The target is a MafI family immunity protein, or possibly one domain of it. Its binding site is mostly helical, with hydrophobic side chains lying among acidic ones. The binder is a nanobody whose variable loops are CDR1, CDR2 and CDR3, and we number residues sequentially along each chain, without an antibody scheme.

Target: MYISEVKAELLRLLADSPIASPDVIELVREFVHVGEEGLAFDTLCSSIHEDDLPISRSFYERLVAIAPEVGMEESLDGLEELVREH

Starting nanobody: EVQLLESGGGLVQPGGSLRLSCAASGRTSRIRDMGWFRQAPGKGREFVATIYLNIDRTYYGDSVKGRFTISRDNSKNTAYLQMNSLRAEDTAVYYCAADRYSLPPGRVFDGSDYWGQGTQVTVSS

Structure prediction before any mutation:
Amino acid sequence: MYISEVKAELLRLLADSPIASPDVIELVREFVHVGEEGLAFDTLCSSIHEDDLPISRSFYERLVAIAPEVGMEESLDGLEELVREH
Amino acid sequence: EVQLLESGGGLVQPGGSLRLSCAASGRTSRIRDMGWFRQAPGKGREFVATIYLNIDRTYYGDSVKGRFTISRDNSKNTAYLQMNSLRAEDTAVYYCAADRYSLPPGRVFDGSDYWGQGTQVTVSS
């Protein structure tokens, strides 16, 4: 996956996410802007985890797919338990 | 719950060195960053350093860049602050802080999630 595709997918994941906090949204966008894709992904995942935000199976699978591209598989810890199958 | 325990503060001469430690205990697996802030008498809280535990990235405040180094142990439960070339203006209470999701350097959202008690560093003139 090219870096431009990684950045675009991170921003789409953010937009599709259940995250509502303007401060967190700004953090993720800023990390992508300055080339910190790993921190962007970690912030996205940890915000979902800490607020116990439900996610769809398809959203979770998108997180799994991008995690190795940013070297952040550890950011997925605990997220599968937030998946809602319906 | 996470508890942070700071150690390593003390009295040191200008030009000297100190190493601060911050040991985290409790539900430490959810910590994403650890850092240090300091507060001198009559001044606001100043950002010193942050380390992002999952990607081993570090950031420093401008006043300490090149003199201080933040690091962590392999367990990700302890952060260290190596302070070299200490000056009188480094005199402050140094606070360890930790967050459950990554914050930009020096930012605090509704307060960092966890704070230590503070440790006094005094650089004699």

Every structure and every effect on binding here is computed, and none is measured. Each variant is made from the running best and compared with it.

## Variant 1: Positions 30 and 55

We begin with Arg30 to Ser in CDR1 and Ile55 to Gly in CDR2. The arginine lies against target His49 and forms a salt bridge with Glu50, while the isoleucine touches target Leu39 and Met72.

The pair is predicted to destabilize the complex, and no reliable binding geometry emerges. Both changes remove side-chain bulk, so either could be responsible.

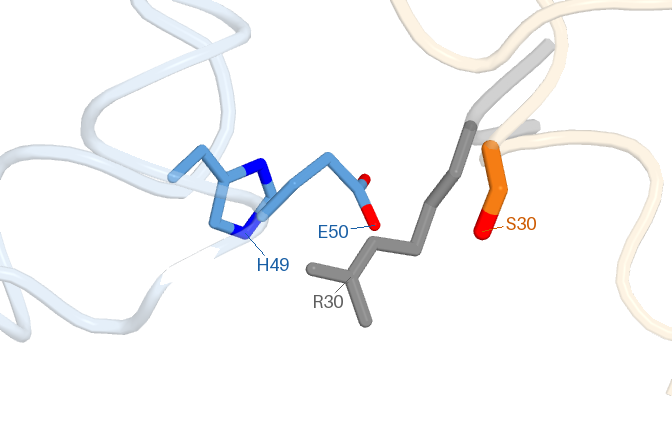
Arg30 to Ser, overlaid on the earlier pose near target His49 and Glu50, with the old side chain gray, the new one orange and target residues blue. Here and below, any dashes link polar atoms that lie close in one sampled model; only those that persist from model to model count as bonds in the text.

## Variant 2: Positions 54 and 104

Next come Asn54 to Ala in CDR2 and Pro104 to Ser in CDR3. The asparagine hydrogen-bonds to target Asp42, and the proline rests on target Leu27 and Phe31.

Again the prediction is a destabilized complex, with uncertain placement. Losing proline's rigid, nonpolar ring may matter, but we cannot separate that from the asparagine's removal.

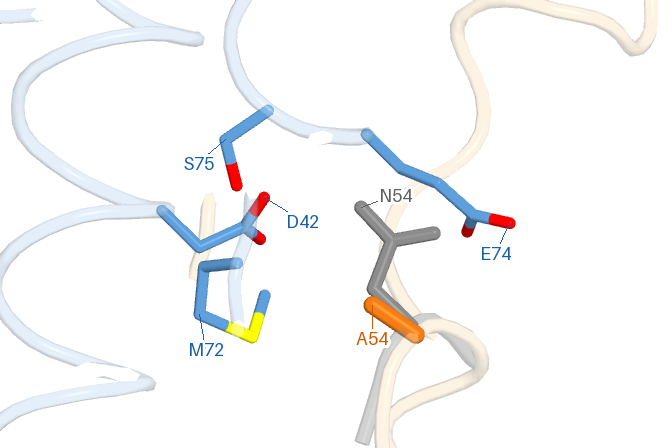
Asn54 to Ala, overlaid on the earlier pose near target Asp42 and Met72.

## Variant 3: Positions 55 and 101

Now take Ile55 to Thr, at the contact with target Leu39 and Met72, together with Tyr101 to Asn. This CDR3 tyrosine sits against target Val24 and Ser46.

These changes are predicted to destabilize the complex, leaving no dependable pose. Both replacements are smaller and more polar, and may cover the target's nonpolar surface less well.

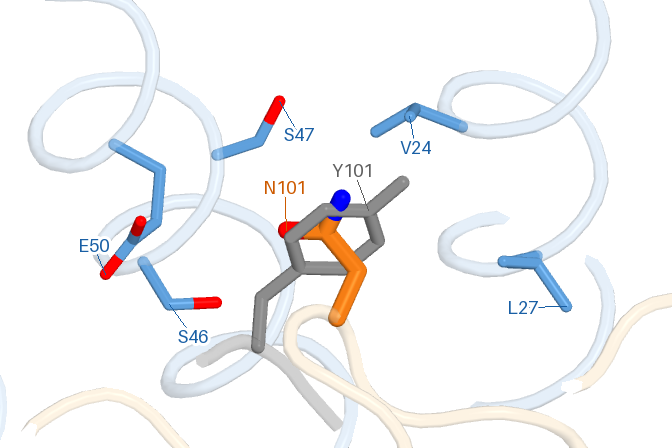
Tyr101 to Asn, with target Val24, Ser46 and Ser47.

## Variant 4: Positions 30 and 107

Here Arg30 to Asn replaces the partner of target His49 and Glu50. Arg107 to Ile replaces a CDR3 residue leaning on target Leu27.

The computed effect is destabilizing, and the nanobody's position is unresolved. Giving up two positive charges against an acidic target is a plausible cost, though neither change is isolated.

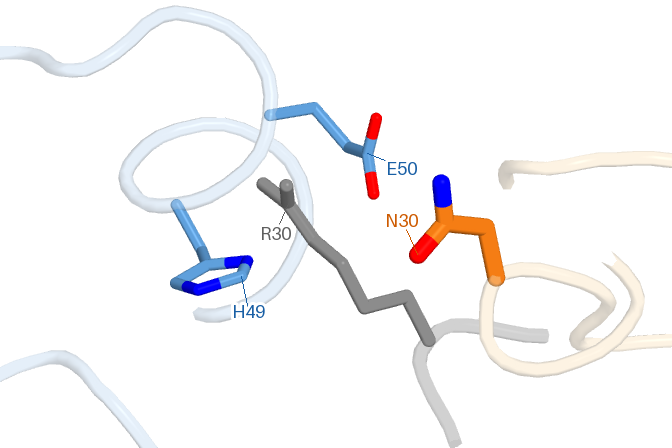
Arg30 to Asn, with target His49 and Glu50.

## Variant 5: Positions 102 and 108

Within CDR3, we have Ser102 to Asn and Val108 to Thr. The serine hydrogen-bonds to target Asp42, and the valine has no persistent target contact.

This variant is predicted to stabilize the complex and becomes the running best, carrying both changes forward. Asn102 keeps the Asp42 bond, adds one to target Thr43 and reaches Phe31 and Leu39, while Thr108 makes no lasting contact. Elsewhere, binder Ile55 picks up target Gly38, and binder Phe109 leaves target Leu27. Better filling at 102 is a plausible reason, although the threonine may contribute.

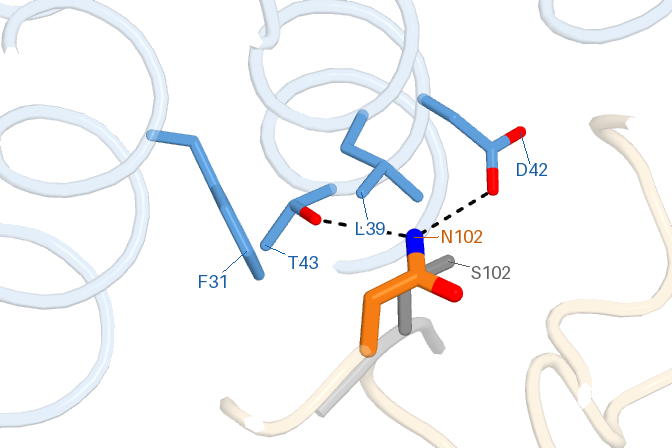
Ser102 to Asn, with target Phe31, Leu39, Asp42 and Thr43.

## Variant 6: Positions 30 and 55

Arg30 to Ser returns, this time with Ile55 to Phe. The arginine pairs with target Glu50, and the isoleucine touches target Gly38, Leu39 and Met72.

Together they are predicted to destabilize the complex. Ser30 only grazes Glu50, while Phe55 keeps the isoleucine's partners and adds target Asp42. Perhaps serine covers too little surface, or the ring sits poorly beside a carboxylate.

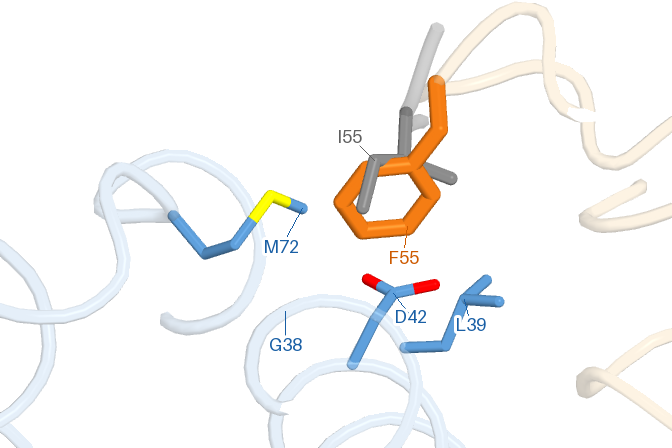
Ile55 to Phe, with target Gly38, Leu39, Asp42 and Met72.

## Variant 7: Position 100

Arg100 to Ser is a single change in CDR3. The arginine lies against target Glu50 and forms a salt bridge with it.

We get a predicted destabilization and no trustworthy pose. Serine has neither the reach nor the charge, which suggests that this arginine helps anchor the loop.

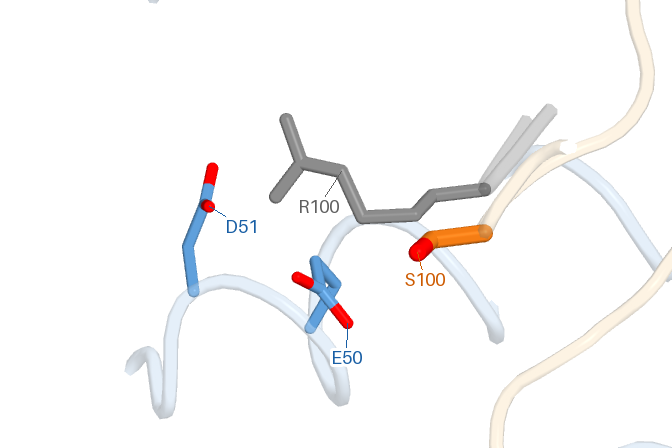
Arg100 to Ser, with target Glu50 and Asp51.

## Variant 8: Positions 109 and 113

Consider Phe109 to Leu and Asp113 to Thr, both in CDR3. In the running best, neither old residue touches the target consistently.

The pair is predicted to stabilize the complex greatly, and both changes enter the running best. Leu109 now rests on target Asp23, while Thr113 has no stable contact. So small a difference hardly explains the gain. Removing a negative charge may ease repulsion from the acidic target, or the loop may settle differently.

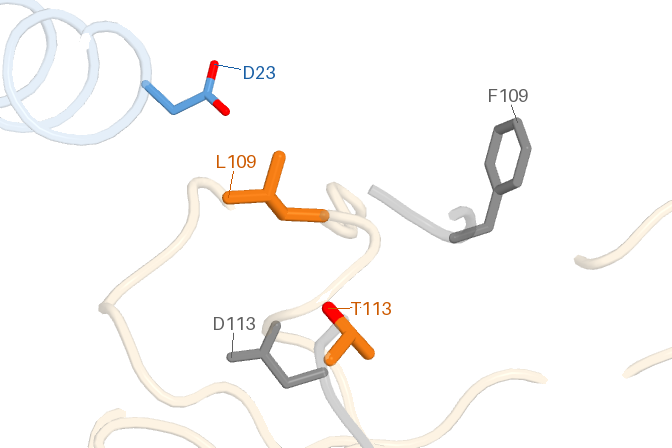
Phe109 to Leu and Asp113 to Thr near target Asp23, with the old binder overlaid on the new pose.

## Variant 9: Positions 101 and 107

Next are Tyr101 to Leu and Arg107 to Ala. The tyrosine now touches target Val24 and Ser47, and the arginine forms a salt bridge with target Glu30.

The complex is predicted to be destabilized. Leu101 keeps only Ser47, and Ala107 loses touch with the target. Binder Pro104 also leaves target Phe31, and binder Leu109 leaves target Asp23, suggesting that the pair loosens much of CDR3.

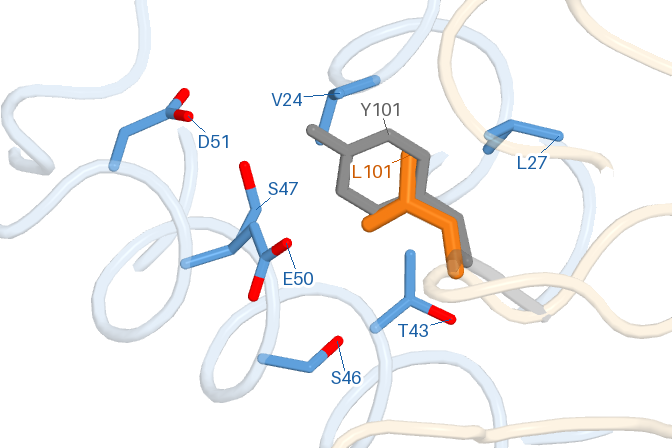
Tyr101 to Leu, with target Val24, Ser46 and Ser47.

## Variant 10: Position 101

Tyr101 to Phe removes just the hydroxyl from the ring that touches target Val24 and Ser47.

This too is predicted to destabilize the complex. Phe101 keeps both partners and adds target Glu50, so lost contacts cannot explain it. The hydroxyl may suit these partly polar surroundings, although no specific hydrogen bond is evident.

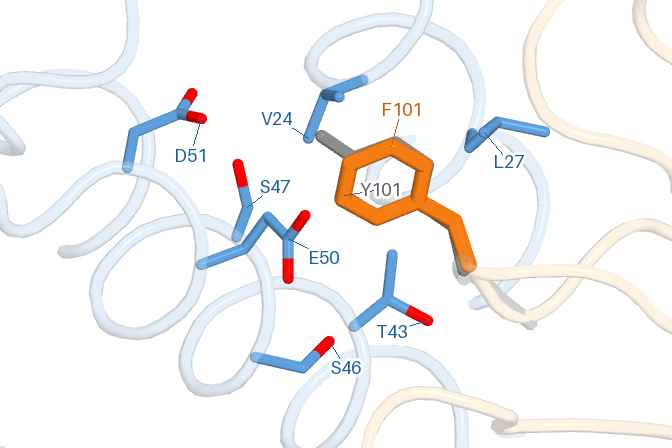
Tyr101 to Phe, with target Val24, Ser47 and Glu50.

## Variant 11: Position 30

Arg30 to Leu puts a neutral side chain in place of one salt-bridged to target Glu50.

Predicted stability is essentially unchanged, and the running best keeps its arginine. Leu30 still lies against Glu50, which gains a salt bridge to binder Arg32 and loses the one to binder Arg100. Charge at 30 therefore seems dispensable here, perhaps because leucine preserves the packing while neighboring arginines rearrange.

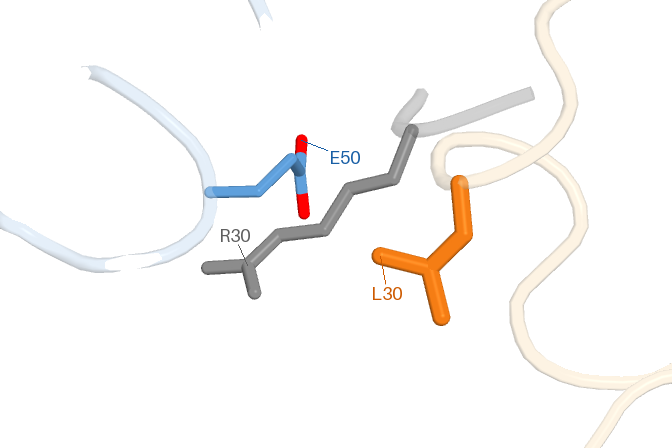
Arg30 to Leu, with target Glu50.

## Variant 12: Positions 59 and 104

Now we pair Tyr59 to Ser in CDR2 with Pro104 to Arg. The tyrosine hydrogen-bonds to target Glu36, and the proline rests on target Phe31.

A large destabilization is predicted. Ser59 makes no lasting contact, and Arg104 touches target Glu30 instead of Phe31, without forming a salt bridge. The lost hydrogen bond, lost ring packing or a more flexible loop could each contribute.

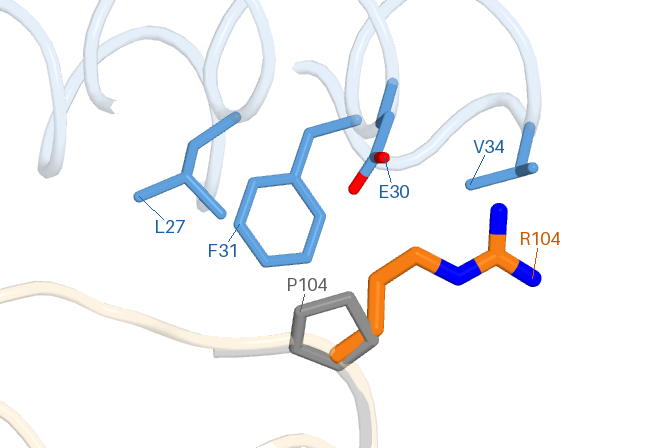
Pro104 to Arg, with target Leu27, Glu30 and Phe31.

## Variant 13: Position 102

Asn102 to Phe stands alone. The asparagine touches target Phe31 and Leu39 and hydrogen-bonds to Asp42 and Thr43.

The change is predicted to stabilize the complex strongly and joins the running best. Phe102 sits against Phe31, Leu39 and Asp42. Burying a ring against that hydrophobic patch apparently outweighs the lost hydrogen bonds, including binder Asn54's bond to Asp42.

CDR1 adjusts as well. Arg30 trades packing against target Glu50 for His49 and bonds to the backbone of Asp77, while Arg32 shifts its packing from target Ser46 to Asp42.

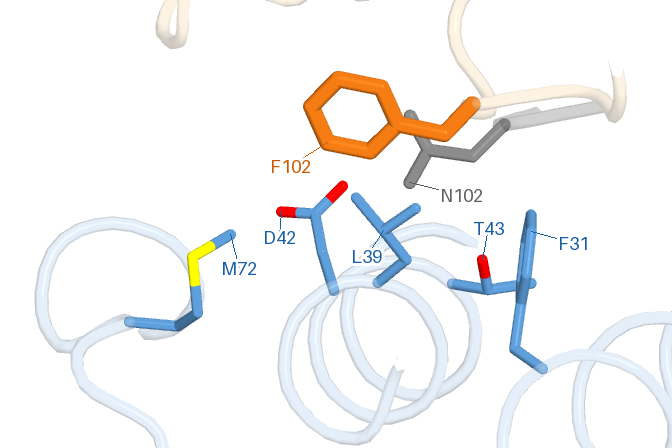
Asn102 to Phe, with target Phe31, Leu39, Asp42 and Thr43.

## Variant 14: Positions 102 and 104

Here we have Phe102 to Tyr and Pro104 to His. The phenylalanine touches target Phe31, Leu39 and Asp42, and the proline touches target Leu27 and Phe31.

The pair is predicted to destabilize the complex severely, and no convincing pose remains. Both bring polar groups to the hydrophobic patch, which may be costly, but we cannot blame either alone.

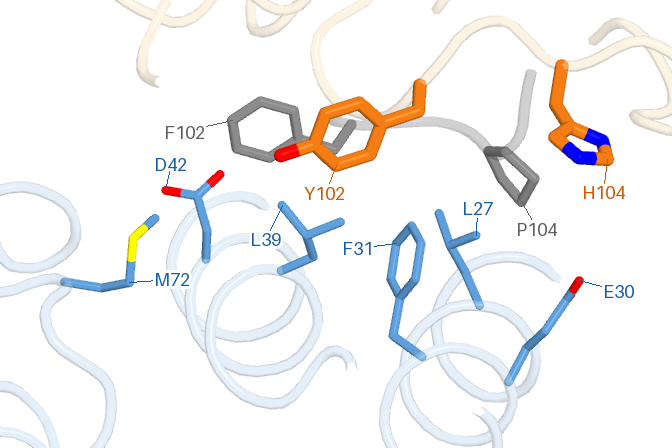
Phe102 to Tyr and Pro104 to His, overlaid on the earlier pose near target Leu27, Phe31, Leu39 and Asp42.

## Variant 15: Position 32

Arg32 to Asn alters a CDR1 residue that lies against target Asp42 and forms a salt bridge with it.

By itself, this is predicted to destabilize the complex greatly. Asn32 still hydrogen-bonds to Asp42, but a short, neutral amide seems a poor substitute for the charge pair. Binder Arg30 loses the backbone of target Asp77, binder Tyr101 trades target Thr43 for Leu27, and binder Arg100 gains a salt bridge to target Asp51.

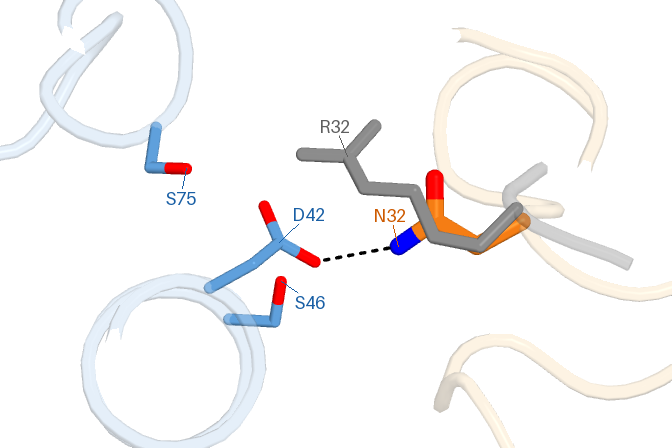
Arg32 to Asn, with target Asp42, Ser46 and Ser75.

## Variant 16: Positions 30 and 109

Take Arg30 to Ile with Leu109 to Ala. The arginine now touches target His49, pairs with Glu50 and hydrogen-bonds to Ser46 and the Asp77 backbone. The leucine rests on target Asp23.

These changes are predicted to destabilize the complex. Ile30 touches only Glu50, and Ala109 has no persistent partner. Binder Arg32 picks up a bond to target Ser46, while binder Arg100 stops packing against Glu50. Since leucine was tolerated at 30, the cost may come from position 109, from isoleucine's shape or from losing the arginine's newer bonds.

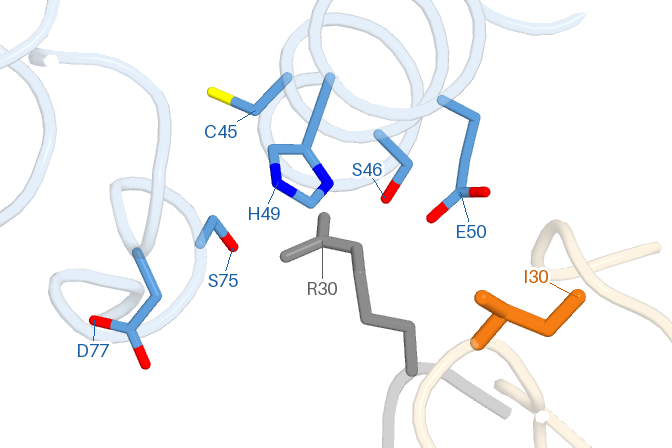
Arg30 to Ile, with target Ser46, His49, Glu50 and Asp77.

## The best design overall

Variant 13 comes out on top, carrying Ser102 to Phe, Val108 to Thr, Phe109 to Leu and Asp113 to Thr. Its predicted complex is far more stable than the starting one, and its interface is modelled with confidence.

Final nanobody: EVQLLESGGGLVQPGGSLRLSCAASGRTSRIRDMGWFRQAPGKGREFVATIYLNIDRTYYGDSVKGRFTISRDNSKNTAYLQMNSLRAEDTAVYYCAADRYFLPPGRTLDGSTYWGQGTQVTVSS

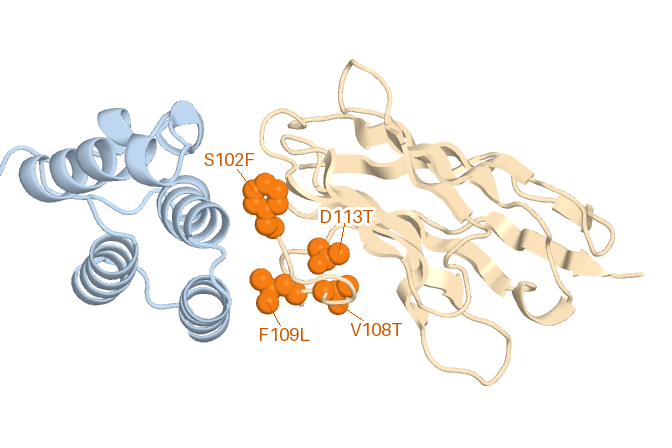
The whole final complex, with the target pale blue, the binder pale orange and side chains that differ from the start as orange spheres.

So what does this target want? The predictions favor nonpolar side chains over its Leu27, Phe31 and Leu39 patch, supplied by binder Phe102, Leu103 and Pro104, with the clearest evidence for Phe102. Beside them, they favor tyrosine at binder position 101, against target Val24, Thr43, Ser46 and Ser47.

Around that center, they favor long, positive side chains facing the target's acids, especially binder Arg32 at Asp42 and Arg100 at Glu50. Binder Arg57 and Arg107 also pair with target Glu36 and Glu30, though neither is tested alone. Position 30 has some latitude, having accepted leucine before Phe102 arrived. Leu109 and neutral Thr113 are favored as a pair.

The predictions argue against short, neutral residues at 32 or 100 and against removing the hydroxyl at 101. Replacing Pro104 with polar or charged residues also looks risky, although every such variant carries a second change.